Target, an IDEAL domain-containing protein from Pontibacillus: MYPSYLVTTAFKHEVDCFCTEIRHTNTIIFRKGDRITLTEECQFVEEIGWYTKILLNEMYTAYVVLEEIESLNKMGYLRSFIDIELEINYYEYKVNEALDNKDAHTFHCYVERLERLKEQCYPKAFSSERTD

Starting design, a 70-residue minibinder: MRIRRNFKFLLKKVQEIFSEFLSFAKKAAKKGKGGSKKQVEEFIRMMYRITIRRVIESLENYLKKAKKLQ

This is the structural model for those sequences.
């Protein structure tokens, strides 16, 4: 599986197309809840660096400078799905601890947090029960 | 013991970080366009640096949450 990110704060960013010999640059809006997956299709451009082809919401492809994706992650606009999985694990741990201690308040608190986190990462529209 | 189970899950996720980023870097370096041999080598070093940063940040964030349980 390739590195993937959840957009946690909306931002605008330049993306490029290398469809022709002339690089074509556009600005698009990345919205909260968008998913970005890196692909292995990379291209070096002199004086700029390495571009990577991203897949946005499993539909759109475009090139973005790889180091700028890292900057967006450092600034908190992108969150790695591995970090999200670690947070889910933490909440599951707290739920189990509350069950062991018979702590109904803590149990419901972390179940609600867990459900909210899963809804942000796995929207209901992607559940197995939806038809077109 | 509960901490130990969480550390095993954490170690599994660290292995996944290395696997994802280094596999991506190897494939991207093989398929990369426009880069010289030196630039491809620099790409690999950059990806290794990014991978280590991601591991350290993920570990730090997780351990901060877990310390409130000790």
């Amino acid at each position: 599986m390739y590195p993937s990110y959840l957009v946690t704060t909306a931002f605008k960013h330049e993306v490029d197309c290398f469809c022709t010999e002339i690089r074509h640059t556009n600005t698009i809006i990345f919205r909260k809840g968008d998913r970005i997956t890196l692909t292995e299709e990379c291209q070096f451009v002199e004086e700029i660096g390495w571009y990577t082809k991203i897949l946005l919401n499993e539909m759109y492809t475009a090139y973005v400078v790889l180091e700028e994706i890292e900057s967006l992650n450092k600034m908190g606009y992108l969150r790695s799905f591995i970090d999200i999985e670690l947070e889910i694990n933490y909440y599951e741990y707290k739920v189990n601890e509350a069950l062991d201690n018979k702590d109904a308040h803590t149990f419901h608190c972390y179940v609600e947090r867990l459900e909210r986190l899963k809804e942000q990462c796995y929207p209901k529209a992607f559940s197995s029960e939806r038809t077109d | 013991m509960r901490i130990r189970r969480n550390f095993k899950f954490l170690l599994k996720k660290v292995q996944e970080i290395f696997s994802e980023f280094l596999s991506f870097a190897k494939k991207a370096a093989k398929k990369g366009k426009g880069g010289s041999k030196k630039q491809v080598e620099e790409f690999i070093r950059m990806m290794y640096r990014i991978t280590i940063r991601r591991v350290i940040e993920s570990l730090e964030n997780y351990l901060k949450k877990a310390k409130k349980l000790q």

The binder lays two helices along an extended site. Helix 1 runs from target Tyr93, Asn89 and Leu86 to the target's N-terminus and Glu40. The connecting loop forms backbone hydrogen bonds with target Cys42 and Phe44. Helix 2 covers target Trp50 and Leu66, crosses a polar stretch around target Glu70 and Asp83, and ends near target Tyr90.

All structures and binding effects here are computed, and experiments might show something different. Each mutant is built on and compared with the reference, the best design so far. Residues belong to the binder unless marked as the target's.

## Mutant 1: both helices

What does p.Phe9Thr + p.Phe21Arg + p.Gln39Met do to the starting design?

Prediction: It is expected to hurt badly and is not kept. In the reference, Phe9 rests against target Asn89, Phe21 against target Pro3, and Gln39 against target Phe44. The mutant cannot be placed reliably, so its contacts are unknown. Trading aromatic rings for polar and charged groups may be costly, but no single change can be blamed.

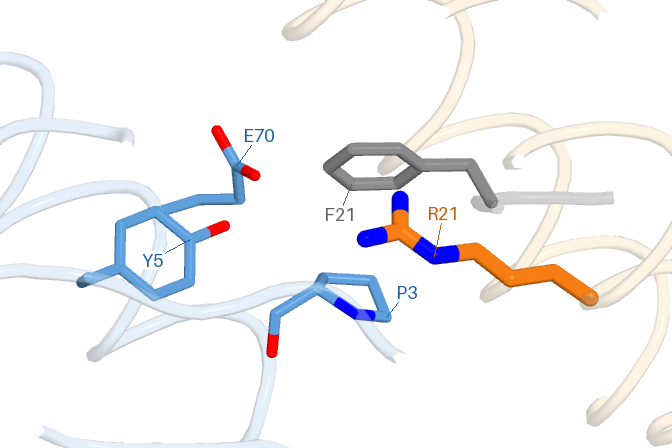
p.Phe21Arg, laid onto the reference pose near target Pro3, Tyr5 and Glu70, with the old side chain gray, the new one orange and target residues blue. Throughout, dashed lines are the polar contacts of just the one model drawn; the description keeps to bonds found in a majority of the models.

## Mutant 2: loop and helix 2

How does p.Gly35Glu + p.Met47Lys + p.Arg54Ser fare?

Prediction: These changes are also expected to hurt greatly, and the reference stands. Gly35 originally grazes target Phe44 and Trp50, Met47 meets target Leu66, and Arg54 hydrogen-bonds to target Asn73. No dependable pose emerges afterward. A charge beside the target's leucine and a serine too short for its asparagine are plausible causes.

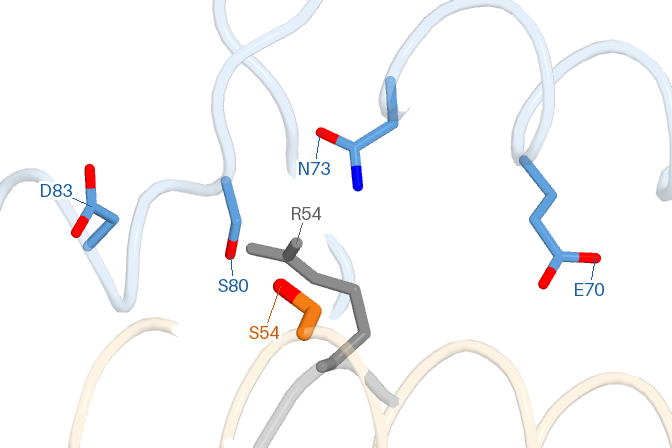
p.Arg54Ser with target Glu70, Asn73, Ser80 and Asp83.

## Mutant 3: an added hydroxyl

Does p.Phe9Tyr matter on its own?

Prediction: Binding is expected to stay about the same, so Phe9 remains. Either ring lies against target Asn89, and the hydroxyl finds no new partner.

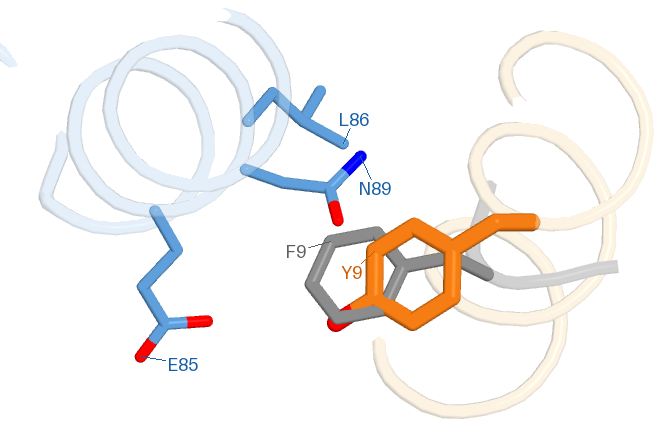
p.Phe9Tyr beside target Glu85, Leu86 and Asn89.

## Mutant 4: aromatic to aliphatic

What follows from p.Phe43Leu in helix 2?

Prediction: The change is expected to help, and this mutant becomes the reference. Phe43 touches target Cys42, Trp50 and Leu66, whereas leucine keeps only the cysteine and tryptophan. Nearby, the Lys33 backbone gains a hydrogen bond to target Gln43, although Arg53 loses one to target Asn73. A smaller hydrophobic side chain may let the loop settle better against the target's strand.

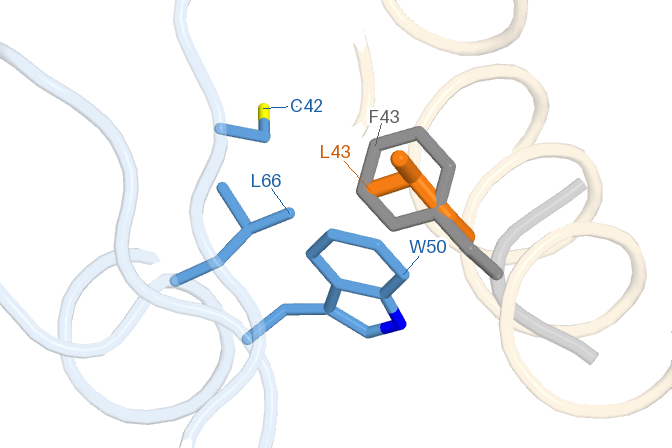
p.Phe43Leu among target Cys42, Trp50 and Leu66.

## Mutant 5: near both ends

Does p.Phe9Tyr + p.Lys68Gln shift the balance?

Prediction: Little difference is expected, and neither change is adopted. Position 9 now only brushes target Asn89 with either ring, and position 68 has no lasting contact as lysine or glutamine.

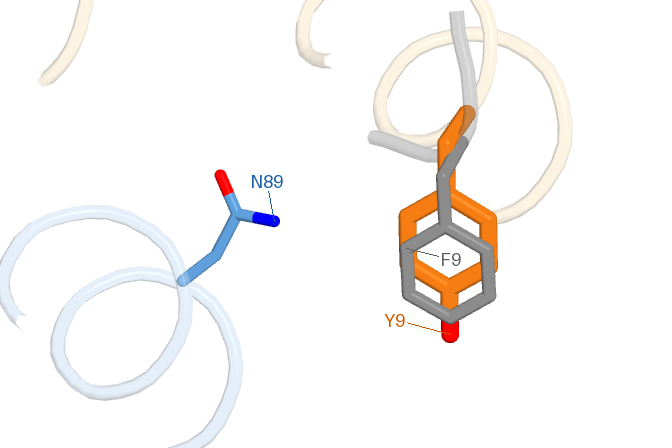
p.Phe9Tyr next to target Asn89.

## Mutant 6: longer side chains

What happens with p.Asn6Gln + p.Ile17Tyr in helix 1?

Prediction: The pair is expected to help, and both enter the reference. Asn6 hydrogen-bonds to target Asn89; the longer glutamine bonds instead to target Glu92 and Asn96 while staying against target Tyr93. Tyr17 keeps isoleucine's contact with target Met1, adds target Ile82 and hydrogen-bonds to target Glu85. Phe21 meanwhile loses its contacts. Greater polar reach may explain the gain, though the credit cannot be divided.

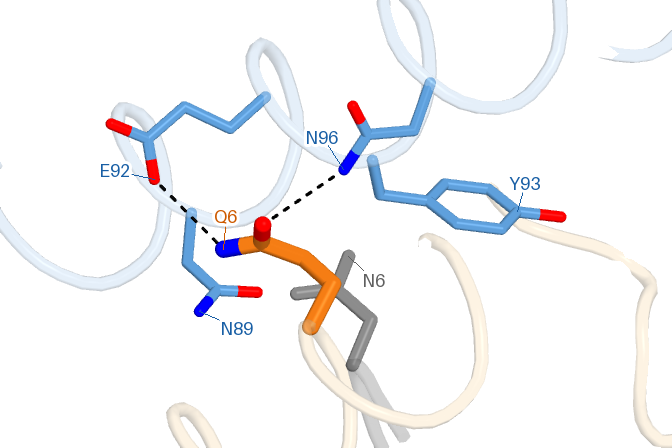
p.Asn6Gln with target Asn89, Glu92, Tyr93 and Asn96.

## Mutant 7: one larger, two smaller

How does the design respond to p.Phe9Trp + p.Glu20Asp + p.Leu43Ala?

Prediction: This set is expected to hurt severely and is dropped. Beforehand, Phe9 skims target Asn89, Glu20 bonds to the backbone of target Met1, and Leu43 nestles against target Cys42 and Trp50. The mutant has no trustworthy placement. Alanine may be too small for that hydrophobic patch, but the other changes could contribute.

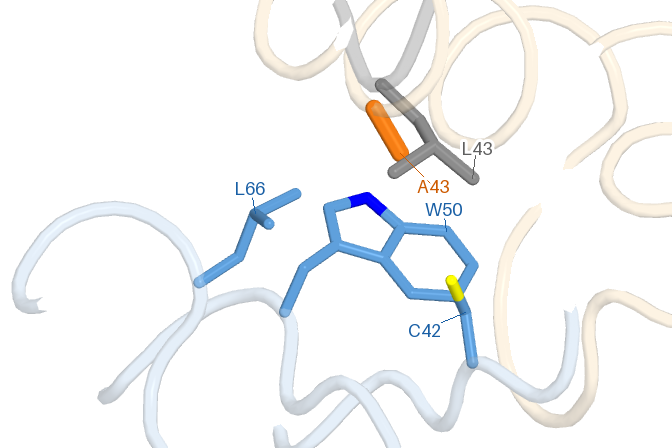
p.Leu43Ala near target Cys42, Trp50 and Leu66.

## Mutant 8: charges in helix 2

What is the effect of p.Arg54Leu + p.Ser58Asp?

Prediction: It is expected to hurt, so Arg54 and Ser58 stay. Both engage target Asp83, through a salt bridge and a hydrogen bond respectively. Leu54 instead meets target Pro3, Tyr5 and Ser80. Asp58 bonds to target Ser80 but brings its negative charge close to target Asp83. Replacing attraction with repulsion probably outweighs the new contacts.

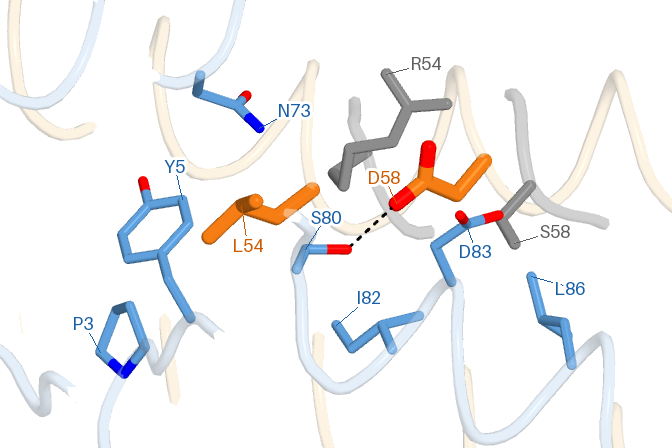
p.Arg54Leu + p.Ser58Asp with target Pro3, Tyr5, Ser80 and Asp83.

## Mutant 9: the ends of helix 2

Where does p.Gln39Glu + p.Lys65Leu lead?

Prediction: Together they are expected to hurt, and the reference holds. Glu39 retains glutamine's contacts with target Phe44 and Trp50, and Leu65 lies on target Tyr90 as lysine does. These local contacts do not explain the decline, though farther away Arg2, Ile3 and Gln6 lose some of theirs.

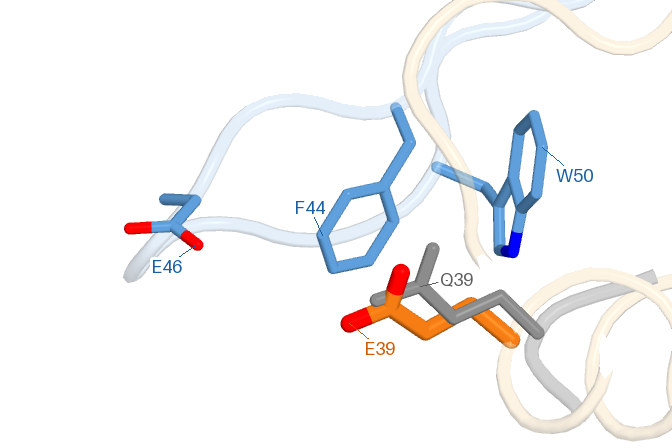
p.Gln39Glu beside target Phe44, Glu46 and Trp50.

## Mutant 10: helix 1 and loop

What comes of p.Phe9Met + p.Gly34Ser?

Prediction: The combination is expected to hurt badly and is set aside. Light contacts of Phe9 with target Asn89, and of Gly34 with target Gln43 and Phe44, disappear. That seems too little for so large an effect. The loop may need a backbone shape that glycine adopts easily, but the serine is not tested alone.

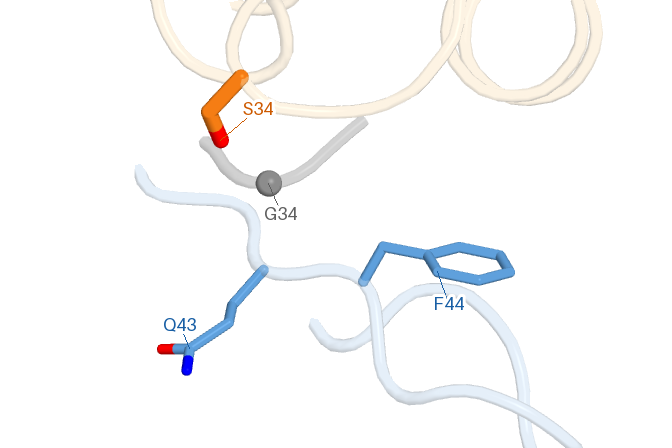
p.Gly34Ser near target Gln43 and Phe44.

## Mutant 11: a loop side chain

How does p.Gly32Asn affect binding?

Prediction: It is expected to hurt, and glycine stays. Gly32 only grazes target Cys42 and Trp50, while asparagine makes fuller contact with that tryptophan. More contact is not always better: the added side chain may disturb the loop and shift the binder, consistent with distant Gln6 losing its bond to target Glu92.

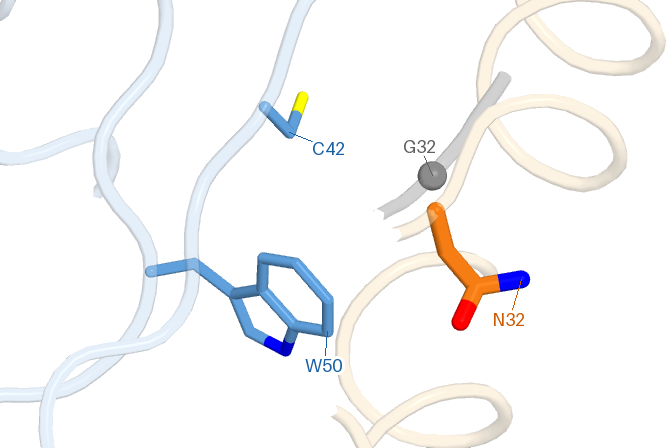
p.Gly32Asn with target Cys42 and Trp50.

## Mutant 12: smaller side chains

What does p.Leu11Val + p.Phe21Ser + p.Phe24Leu do to helix 1's fit?

Prediction: The trio is expected to help and forms the new reference. Position 11 stays off the interface, and Ser21 brushes target Pro3 where Phe21 has no persistent contact. Leu24 keeps phenylalanine's contacts with target Tyr2, Pro3, Thr39 and Glu40 and adds target Leu38. Lys27 gains a hydrogen bond to target Tyr2, while Gln6 loses its bond to target Glu92. Less bulk may seat the helix better, though no change is isolated.

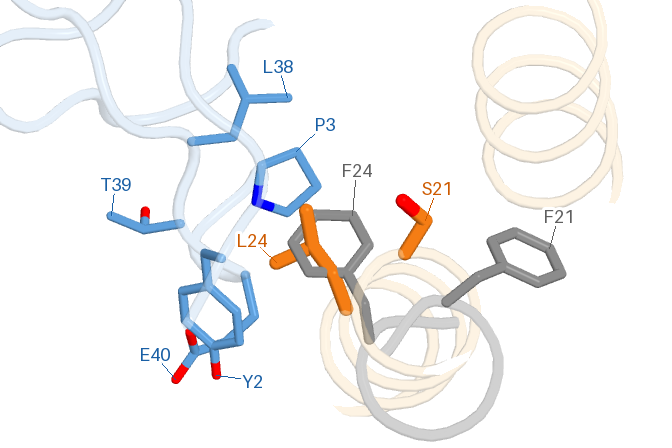
p.Phe21Ser + p.Phe24Leu against target Tyr2, Pro3, Leu38, Thr39 and Glu40.

## Mutant 13: leucine and glycine

How does p.Gln39Leu + p.Ala66Gly compare?

Prediction: Expected to hurt greatly, it is not carried forward. Leu39 preserves the contact with target Phe44 and the backbone bond to target Trp50, while Gly66 loses alanine's faint touch on target Tyr90. Arg54 also loses its salt bridge to target Glu70. Glycine may loosen helix 2, but the leucine could share the blame.

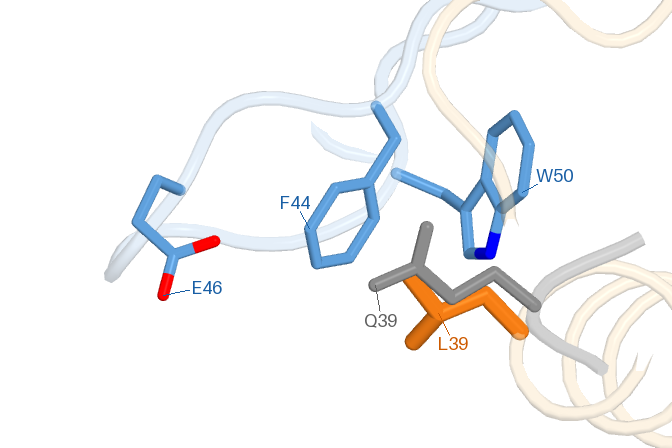
p.Gln39Leu near target Phe44, Glu46 and Trp50.

## Mutant 14: amide to acid

What does p.Gln39Glu do by itself?

Prediction: Its expected effect is about neutral, and Gln39 is retained. The contact with target Phe44 and backbone bond to target Trp50 persist, despite a like charge nearby on target Glu46. This points toward p.Lys65Leu as the liability in mutant 9, although the reference has since changed.

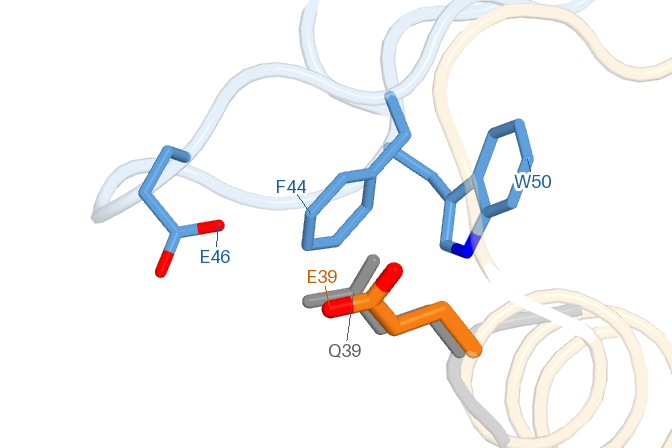
p.Gln39Glu with target Phe44, Glu46 and Trp50.

## Mutant 15: arginine to histidine

What results from p.Arg53His?

Prediction: Histidine is expected to hurt, so arginine remains. Arg53 forms a salt bridge with target Glu70, even with the positive target Lys74 close by. Shorter and mostly uncharged, His53 makes no sustained contact, and Arg54 loses its own bridge to that glutamate. The lost charge pairing is the likely cost.

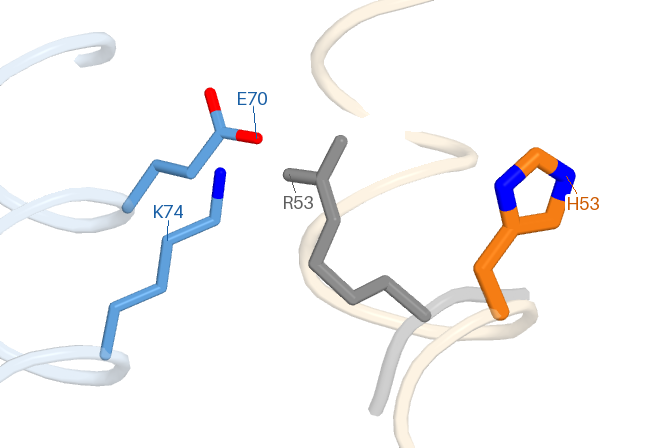
p.Arg53His beside target Glu70 and Lys74.

## Mutant 16: charges in helix 1

How does p.Lys13Phe + p.Glu20Arg turn out?

Prediction: These changes are expected to hurt, and neither is kept. Phe13 lies against target Ile82 and Glu85 but gives up lysine's salt bridge to the latter. Arg20 still bonds to the backbone of target Met1 and also reaches target Tyr2. The missing bridge may matter, as may the charge reversal at position 20.

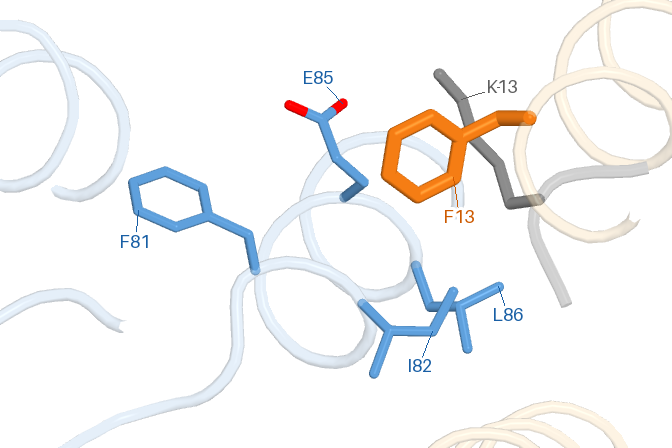
p.Lys13Phe among target Phe81, Ile82, Glu85 and Leu86.

## Mutant 17: familiar changes combined

What happens when p.Phe9Tyr + p.Glu20Asp + p.Gly32Asn come together?

Prediction: They are expected to hurt severely, leaving the reference in place. Tyr9 still skims target Asn89. The shorter Asp20 touches target Met1 without glutamate's hydrogen bond, and Asn32 again presses on target Trp50. Lys33 loses its backbone bonds to target Cys42 and Gln43, and Lys13 its bridge to target Glu85. A disturbed loop may compound a weakened hold by helix 1.

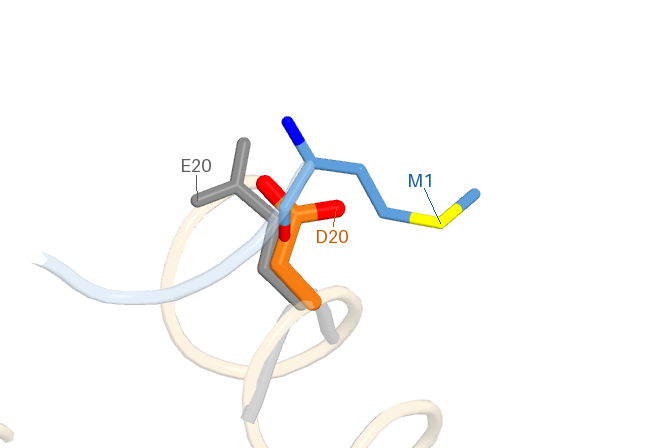
p.Glu20Asp next to target Met1.

## Mutant 18: adjacent positions

Does p.Gln39Arg + p.Val40Met make a difference?

Prediction: Binding is expected to be much the same, and the reference is unchanged. Arg39 keeps the backbone bond to target Trp50 and adds a salt bridge to target Glu46, while Met40 touches that tryptophan as valine does. The new bridge brings no evident benefit, perhaps because water competes for the charges.

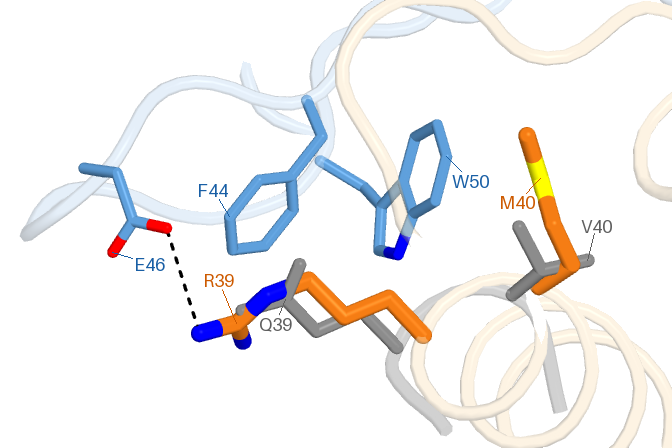
p.Gln39Arg + p.Val40Met with target Phe44, Glu46 and Trp50.

## Mutant 19: a moved branch

What about p.Ile3Leu?

Prediction: It is expected neither to help nor to hurt appreciably, so Ile3 stays. Both isomers rest on target Tyr93, which appears to accept either shape.

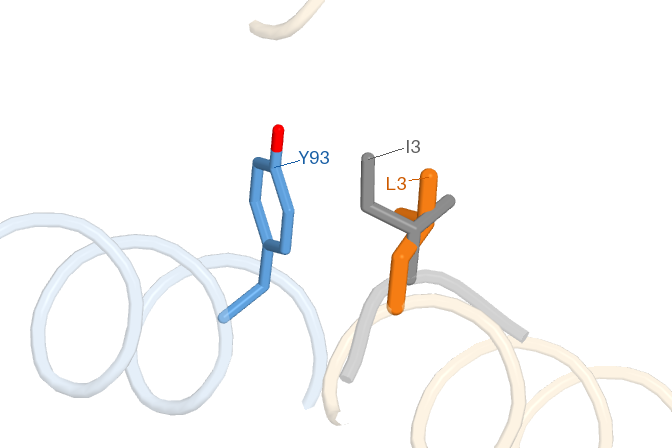
p.Ile3Leu beside target Tyr93.

## What this target wants

The best design overall is mutant 12: MRIRRQFKFLVKKVQEYFSESLSLAKKAAKKGKGGSKKQVEELIRMMYRITIRRVIESLENYLKKAKKLQ

It carries p.Asn6Gln + p.Leu11Val + p.Ile17Tyr + p.Phe21Ser + p.Phe24Leu + p.Phe43Leu. Its interface is modelled with confidence, and it is predicted to bind far better than the starting design.

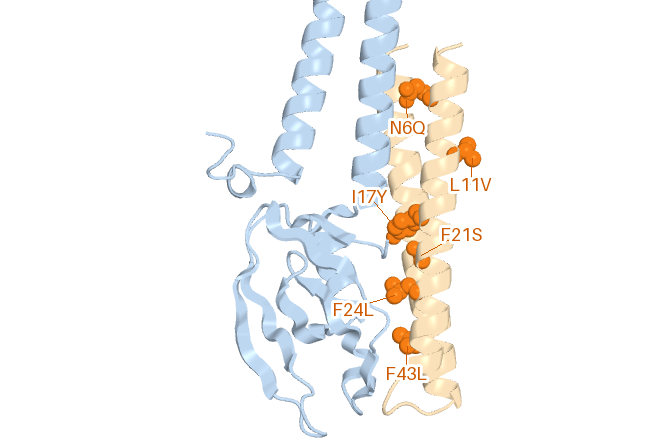
The final complex, with the target pale blue, the binder pale orange and side chains that differ from the start as orange spheres.

The predictions favor medium-sized hydrophobic side chains on either side of the loop: Leu43 against target Cys42 and Trp50, and Leu24 against target Pro3 and Leu38, alongside a small residue at position 21. Earlier in helix 1, they favor the reach of Gln6 near target Asn89 and Tyr93, and of Tyr17 near target Ile82. Of these gains, only Leu43 is isolated.

They also favor keeping long positive side chains opposite the target's acids, with Lys13 at target Glu85 and Arg53 and Arg54 at target Glu70. Glu20 bonds to target Met1, Lys65 lies along target Tyr90, and the glycine-rich loop holds the Lys33 backbone against the target's strand. Position 39 accepts either charge, plausibly because its hydrogen bond uses the backbone.

The predictions disfavor asparagine at position 32 and histidine at 53. With less certainty, since the changes come in groups, they also argue against replacing other loop glycines, shortening Glu20, shrinking Leu43 to alanine, putting glycine in helix 2 or placing an acid beside target Asp83.